Editing a minibinder against a Pseudomonas tail assembly chaperone

Target, the tail assembly chaperone: MASANKQQKRAKRAKTKAKQLRVSRTKPAAVAFDLPEYEDPYFLDALQDEFAERPRDFLSLFYEMQDAEEESGRIDMMVRMLGLILVMTNEQPELLNRENAENEATAAQNLVENTLIAYRRWADDIDQEAAERWLHSPEVQADFEIARASFKEVLKILWDLEDAPE

Starting binder: SEKEREMQEVLDLVEEEYNNYIDKLKELLKEAKKRGDKKEVKKLKFFIMFAYLDMMGPKRKVIIDFAAQ

Modelled complex:
């Protein structure tokens, strides 16, 4: 009961927030994206609320990935996932499994791939082998390469701000 | 071409909207760093990162929509 109510609340809240921001803009529908209005007197409160609701477990992460995939497609889902995993591992370094990995970069890659596999299994209710075939398909791998390159570009920008995450 | 120019104008609008938001966040970040507010710095870095990451989606959709015309 509590888990189902939490999931429903998050989905409803995300849709309401997106609709409100989209309505407040005069941009074409193709550019309807959810930015808080920084001139809104509740701007900082909205940021605090959204930060407090950031994913800290994989189920919450999967809902964010699903929302991104449905709204903006696979590449954007992967980009958002990469950013959220970075935040989650910075807050919980134990998520990186070094036991079967030569270094932290390999452990991070393993976590990312396992997350995509687990997400697809959860989203489509398919088994491990089917999810692995999905991940390794040429189309998905091409999207994954684009997402990784995009994420790397953003990290370079953040690094130039002196306190960029590593 | 005229179609390509129109697409670039829409792309510029997406970038302007995101950059204005990011610039506000950067102002707040500078102030938080100056007063040593580590919790706020962490929060603002989160939003700056996701603003850059999230901008890519609308830009890609604009390109796709114009290609479908």
């Amino acid at each position: 009961m509590a888990s189902a109510n939490k999931q429903q609340k998050r989905a409803k809240r995300a849709k309401t927030k997106a609709k409100q921001l989209r309505v407040s803009r005069t941009k074409p529908a193709a550019v309807a994206f959810d930015l808080p209005e920084y001139e809104d007197p509740y701007f900082l409160d909205a940021l605090q609320d959204e930060f407090a609701e950031r994913p800290r477990d994989f189920l919450s992460l999967f809902y964010e990935m699903q929302d991104a995939e449905e709204e903006s497609g696979r590449i954007d889902m992967m980009v958002r996932m990469l950013g959220l995993i970075l935040v989650m591992t910075n807050e919980q370094p134990e998520l990186l499994n070094r036991e079967n990995a030569e270094n932290e970069a390999t452990a991070a890659q393993n976590l990312v791939e396992n997350t995509l596999i687990a997400y697809r299994r959860w989203a489509d209710d398919i088994d491990q082998e089917a999810a692995e075939r999905w991940l390794h398909s040429p189309e998905v791998q091409a999207d994954f390469e684009i997402a990784r390159a995009s994420f790397k570009e953003v990290l370079k920008i953040l690094w130039d701000l002196e306190d960029a995450p590593e | 071409s005229e179609k390509e120019r129109e697409m670039q104008e829409v792309l510029d609008l997406v970038e302007e909207e995101y950059n204005n938001y990011i610039d506000k966040l950067k102002e707040l970040l500078k102030e938080a760093k100056k007063r040593g507010d580590k919790k706020e710095v962490k929060k603002l870095k989160f939003f700056i990162m996701f603003a850059y990451l999230d901008m890519m989606g609308p830009k890609r959709k604009v390109i796709i929509d114009f290609a479908a015309q």

All structures and binding effects here are computed, not measured.

1. What happens with binder edits Leu13 to Phe, Leu28 to Asp, Lys42 to Leu and Phe50 to Glu? Both leucines only graze the target, Lys42 forms a salt bridge with target Glu91, and Phe50 rests against target Arg80, Gly83 and Leu84. Result: predicted binding is far weaker, and no reliable pose emerges. Placing acids beside hydrophobic surfaces is a plausible cause.

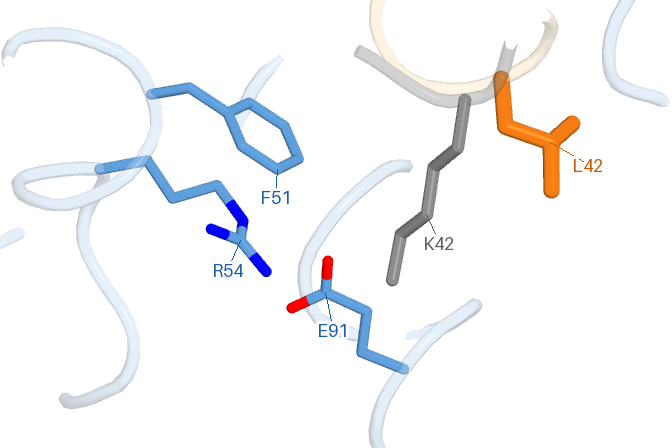
Lys42 to Leu, overlaid on the earlier pose near target Phe51, Arg54 and Glu91, with the old side chain gray, the new orange and the target blue. Dashes in these pictures mark polar contacts in a single prediction; only those that persist from model to model count as bonds in the text.

2. How does the binder take Tyr18 to Leu, Met49 to Phe, Met56 to Asn and Gly57 to Tyr? On the target, Tyr18 covers Phe33 and Leu35, Met49 meets Gly83 and Leu158, Met56 touches Ser150, and Gly57 skims Asp76. Result: this design scores far below the start, with no dependable placement. Rings at 49 and 57 may crowd the target's helices.

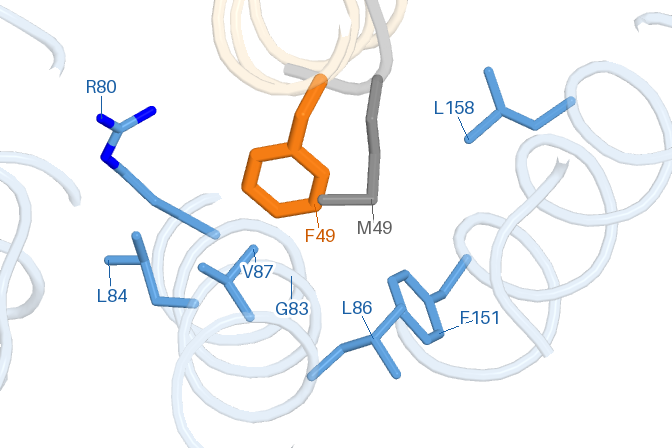
Met49 to Phe, overlaid on the earlier pose near target Gly83, Phe151 and Leu158.

3. What about Tyr21 to Leu, Lys33 to Gln and Phe46 to Tyr? Tyr21 lies against target Leu35, Pro36 and Phe43, Lys33 brushes target Leu161, and Phe46 contacts target Phe51, Arg54 and Val87. Result: the modelled interaction gets weaker. Tyr46 gains a hydrogen bond to target Asn90, but Leu21 trades the target's Leu35 and Pro36 for Tyr38, and binder Lys42 loses contacts. Tyrosine's shape may fit the target loop better.

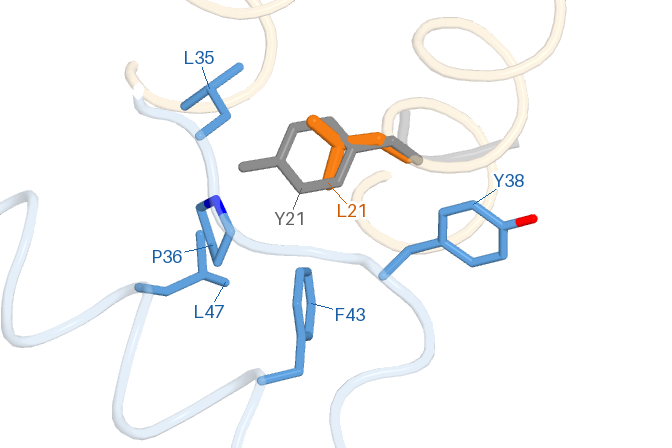
Tyr21 to Leu beside target Leu35, Pro36, Tyr38 and Phe43.

4. What follows from Phe47 to Lys, Met49 to His and Leu53 to Phe? Phe47 sits against target Leu47, Glu50 and Phe51, Met49 against target Gly83 and Leu158, and Leu53 against target Val79, Phe151 and Val154. Result: the edits are predicted to diminish binding sharply, leaving the pose uncertain. This largely hydrophobic surface probably resists polar groups and extra bulk.

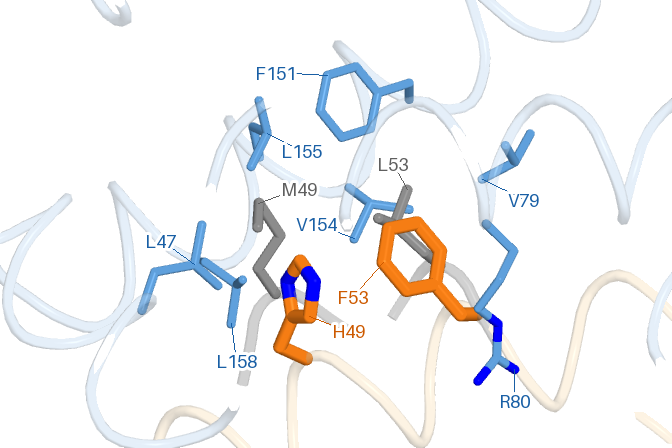
Leu53 to Phe and Met49 to His near target Val79, Phe151, Val154 and Leu158.

5. How do Phe47 to Ile, Met49 to Tyr, Leu53 to Met and Asp54 to Asn fare? The first three positions pack on the target's helices, around Phe51, Gly83 and Val79 respectively, while Asp54 pairs with target Arg80. Result: the set is computed to be highly unfavorable, and the binder finds no convincing position. Asparagine cannot form the salt bridge, and the altered packing may add to the cost.

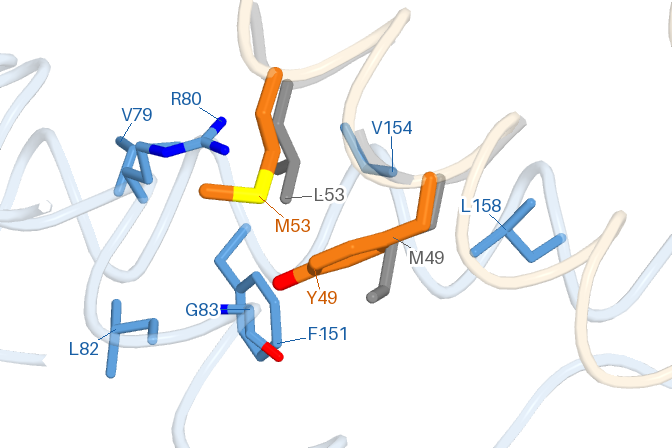
Met49 to Tyr and Leu53 to Met, overlaid on the earlier pose near target Val79, Gly83 and Phe151.

6. What comes of Phe46 to Leu, Phe47 to Tyr and Asp54 to Val? Both binder rings contact target Phe51, and Asp54 offsets the charge of target Arg80. Result: predicted binding is much weaker, with no trustworthy pose. Losing the ring at 46 or the acid at 54 could explain it, but the edits cannot be separated.

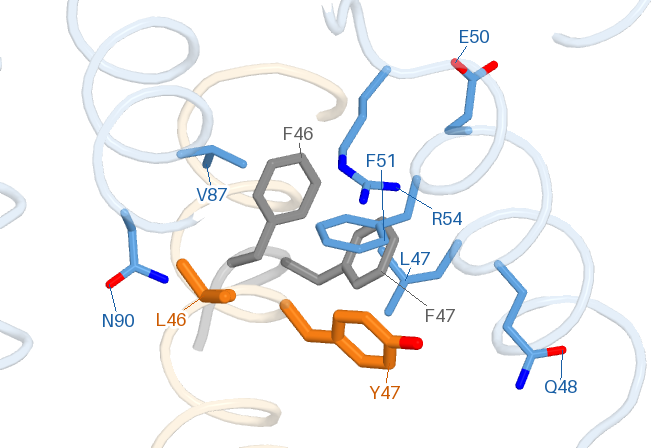
Phe47 to Tyr and Phe46 to Leu near target Leu47, Phe51 and Val87.

7. What do Pro58 to Gln, Phe66 to Tyr and Gln69 to Leu do? Pro58 grazes target Val31, and the other two make no lasting contact. Result: this design scores above the start and becomes the running best, with all three edits carried forward. Among the new residues, only Tyr66 even brushes the target, at Pro28. Elsewhere, binder Tyr21 reaches target Leu47, and binder Lys24 and Leu28 settle on target Phe43. Removing a proline may steady the second helix, an indirect effect these contacts cannot confirm.

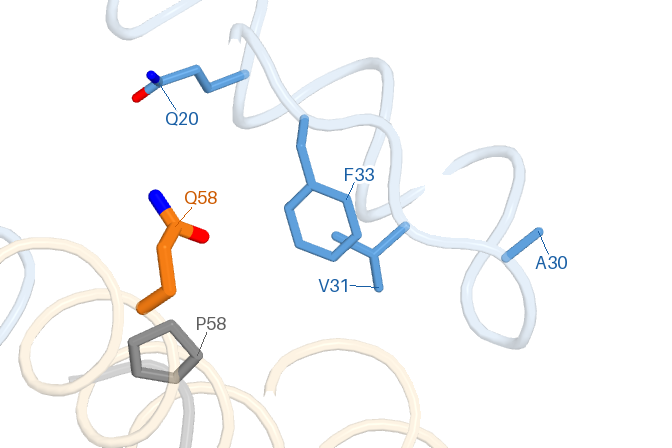
Pro58 to Gln near target Val31 and Phe33.

8. What is the effect of Glu17 to Trp, Met49 to His and Arg60 to Tyr? In the running best, Glu17 touches target Phe33, Met49 nestles among target Gly83, Phe151 and Leu158, and Arg60 leans on target Ile75. Result: the modelled interaction gets far weaker, and the pose is unresolved. As in design 4, a polar histidine may be a poor match for methionine's hydrophobic pocket.

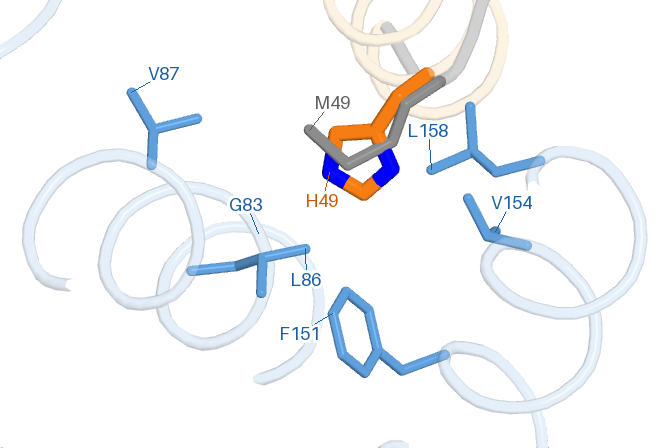
Met49 to His near target Gly83, Phe151 and Leu158.

9. Where do Val10 to Ile, Met49 to Ala and Phe50 to His lead? Val10 skims the target loop around Val31, Met49 occupies its pocket by target Phe151, and Phe50 spans target Phe51, Arg54, Gly83, Leu84 and Val87. Result: the design scores far below the running best, without a credible pose. Alanine probably leaves a cavity, while histidine adds polarity where the surface is mostly nonpolar.

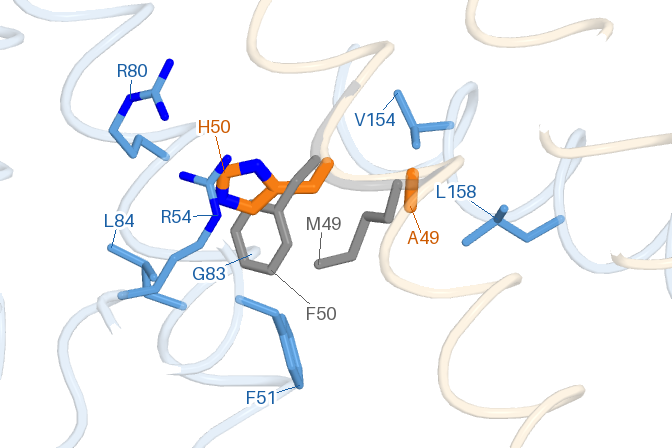
Met49 to Ala and Phe50 to His, overlaid on the earlier pose near target Phe51, Gly83, Leu84 and Leu158.

10. How about Glu6 to Val, Glu17 to Lys, Asn20 to Tyr and Lys45 to Tyr? Glu6 has no regular partner, Glu17 meets target Phe33, Asn20 meets target Tyr38, and Lys45 forms a salt bridge with target Glu162. Result: the combination is computed to be unfavorable. Lys17 adds target Leu35, Tyr20 hydrogen-bonds to target Tyr38, and Tyr45 lies on target Leu161 and Glu162. These gains may not repay the lost salt bridge and binder Lys33's lost hydrogen bond to the target's Glu162 backbone.

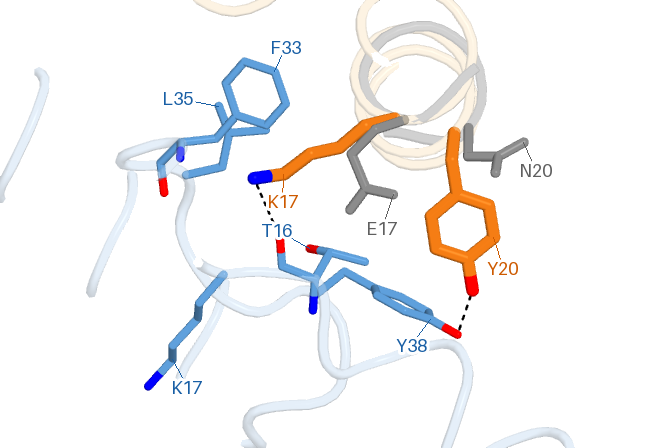
Glu17 to Lys and Asn20 to Tyr near target Phe33, Leu35 and Tyr38.

11. What changes with Val14 to Lys, Phe50 to Tyr and Leu53 to Met? Val14 rests on target Phe33, Phe50 covers the patch from target Phe51 to Gly83, and Leu53 contacts target Val79, Phe151 and Val154. Result: the edits are predicted to diminish binding greatly. The binder shifts, and Lys14 and Tyr18 lose hold of the target loop. Tyr50 gives up target Phe51 and Gly83, while Met53 moves from target Phe151 and Val154 to Arg80 and Gly83. Added polarity at 14 and 50 may disrupt close hydrophobic packing.

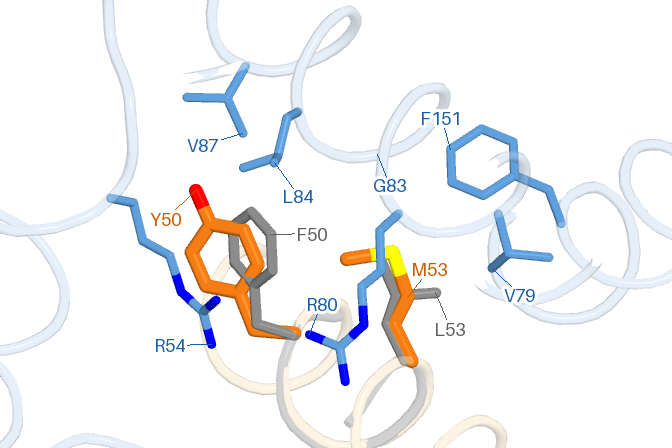
Phe50 to Tyr and Leu53 to Met near target Arg54, Val79, Gly83 and Leu84.

12. What do Tyr18 to Ile, Lys30 to Arg and Lys34 to Arg bring? Tyr18 lies across target Phe33 and Leu35, and both lysines lightly touch target Glu166. Result: predicted binding is weaker. The arginines keep that faint contact, but Ile18 only grazes target Leu35. Shorter reach at 18 is the likeliest cause, consistent with design 2's leucine.

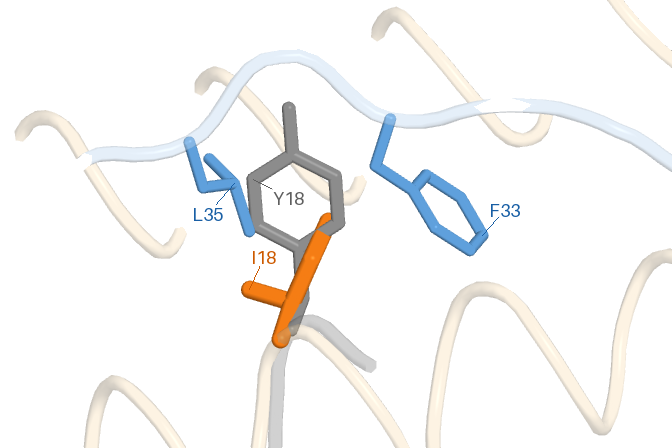
Tyr18 to Ile beside target Phe33 and Leu35.

13. How do Glu17 to Asp, Phe46 to Leu, Phe47 to His and Gly57 to Glu play out? On the target, Glu17 touches Phe33, Phe46 contacts Phe51, Leu86, Val87 and Asn90, and Phe47 meets Leu47 and Phe51. Gly57's backbone hydrogen-bonds to target Ser72 and Asp76. Result: the design lands far below the running best in predicted binding. His47 adds a hydrogen bond to the target backbone and Glu57 a salt bridge to target Arg80, but Leu46 retains only target Val87. The missing aromatic surface may outweigh the polar gains.

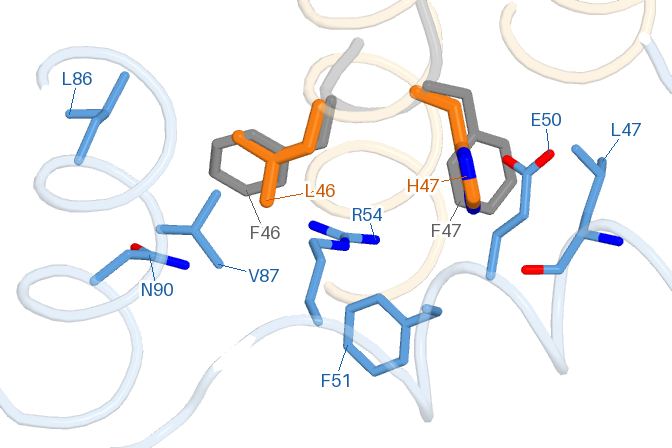
Phe46 to Leu and Phe47 to His near target Leu47, Phe51, Val87 and Asn90.

14. What happens with Glu17 to Arg, Tyr21 to Trp and Asp54 to Tyr? Glu17 touches target Phe33, and Tyr21 sits among target Leu35, Pro36, Phe43 and Leu47. Asp54, though near target Glu50, forms salt bridges with target Arg54 and Arg80. Result: the modelled interaction gets much weaker. Arg17 moves to target Glu37, Trp21 contacts only target Tyr38 and Phe43, and Tyr54 merely packs on target Arg80. Lost charge pairing and a looser grip on the loop probably both contribute.

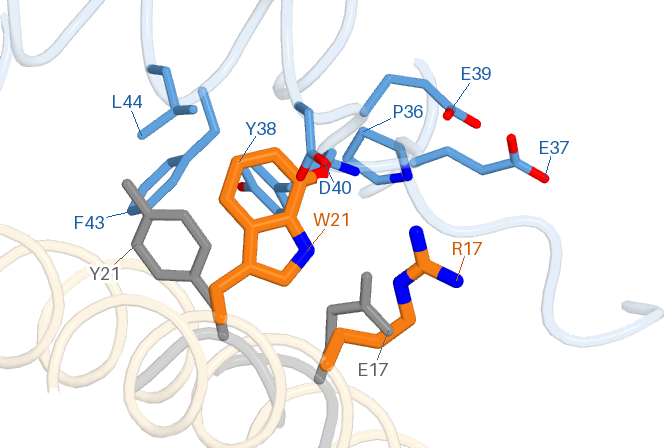
Tyr21 to Trp and Glu17 to Arg near target Glu37, Tyr38 and Phe43.

15. What about Glu17 to Ala, Phe46 to Trp, Phe47 to Tyr and Leu53 to Ile? Glu17 touches target Phe33, the two rings share target Phe51, and Leu53 meets target Val79, Phe151 and Val154. Result: the set is predicted to boost binding, and all four edits enter the new running best. Ala17, Trp46 and Tyr47 keep their predecessors' partners, Ile53 swaps target Val154 for Arg80, and binder Lys42 gains a hydrogen bond to target Asn90. Tryptophan may cover its patch more fully, although no edit can be credited alone. Tyr47's presence suggests that design 6 suffered from its other edits.

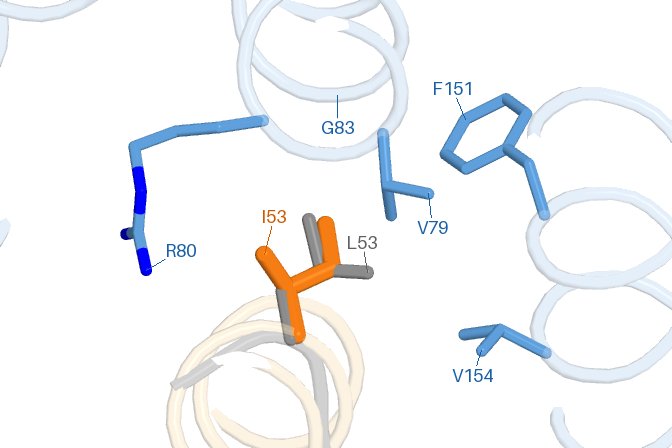
Leu53 to Ile near target Val79, Arg80, Phe151 and Val154.

16. How do Lys30 to Arg, Lys43 to Met and Gly57 to Ala compare? Lys30 rests on target Glu166, Lys43 brushes target Gln48, and Gly57's backbone bonds to target Ser72 and Asp76. Result: predicted binding is essentially unchanged, so the running best stays. Met43 packs against target Leu47, Gln48 and Phe51, but Arg30 loses contact, Ala57 only packs on target Asp76, and binder Lys33 loses hydrogen bonds. The gains and losses plausibly cancel.

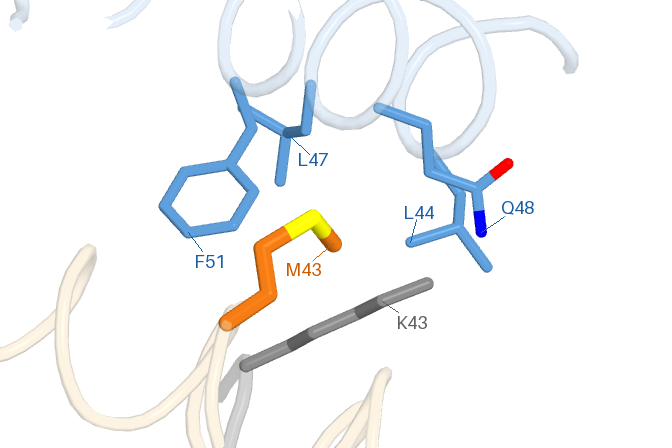
Lys43 to Met near target Leu47, Gln48 and Phe51.

The overall best is design 15, which also carries the edits of design 7. Its predicted binding is far stronger than the start's, and its interface is modelled with confidence.

Final binder: SEKEREMQEVLDLVEEAYNNYIDKLKELLKEAKKRGDKKEVKKLKWYIMFAYIDMMGQKRKVIIDYAAL

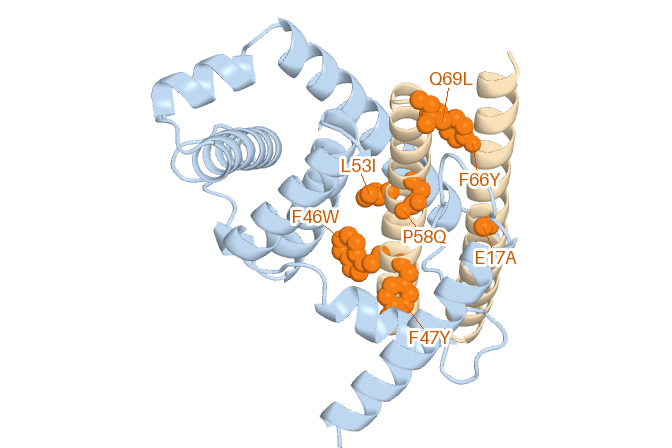
The final complex, with the target pale blue, the binder pale orange and side chains that differ from the start as orange spheres.

What does this target want? The predictions favor a hydrophobic core on the binder's second helix: large aromatics at 46 and 47 around target Phe51, methionine at 49 by target Phe151 and Leu158, phenylalanine at 50 over target Gly83 and Leu84, and leucine or isoleucine at 53 by target Val79. An acid at 54 pairs with target Arg54 and Arg80, and a small residue at 57 suits the close approach to target Asp76.

On the first helix, they favor valine at 14 and tyrosines at 18 and 21, holding the target's Phe33 to Pro36 loop and Phe43. Binder Lys33 and Lys45 secure the region around target Glu162.

Because every design combines edits, each preference is an inference. The predictions argue against replacing Met49 or Asp54, adding polarity at 14 or 50, shrinking the rings at 18, 21 or 46, and trading established packing for a new hydrogen bond.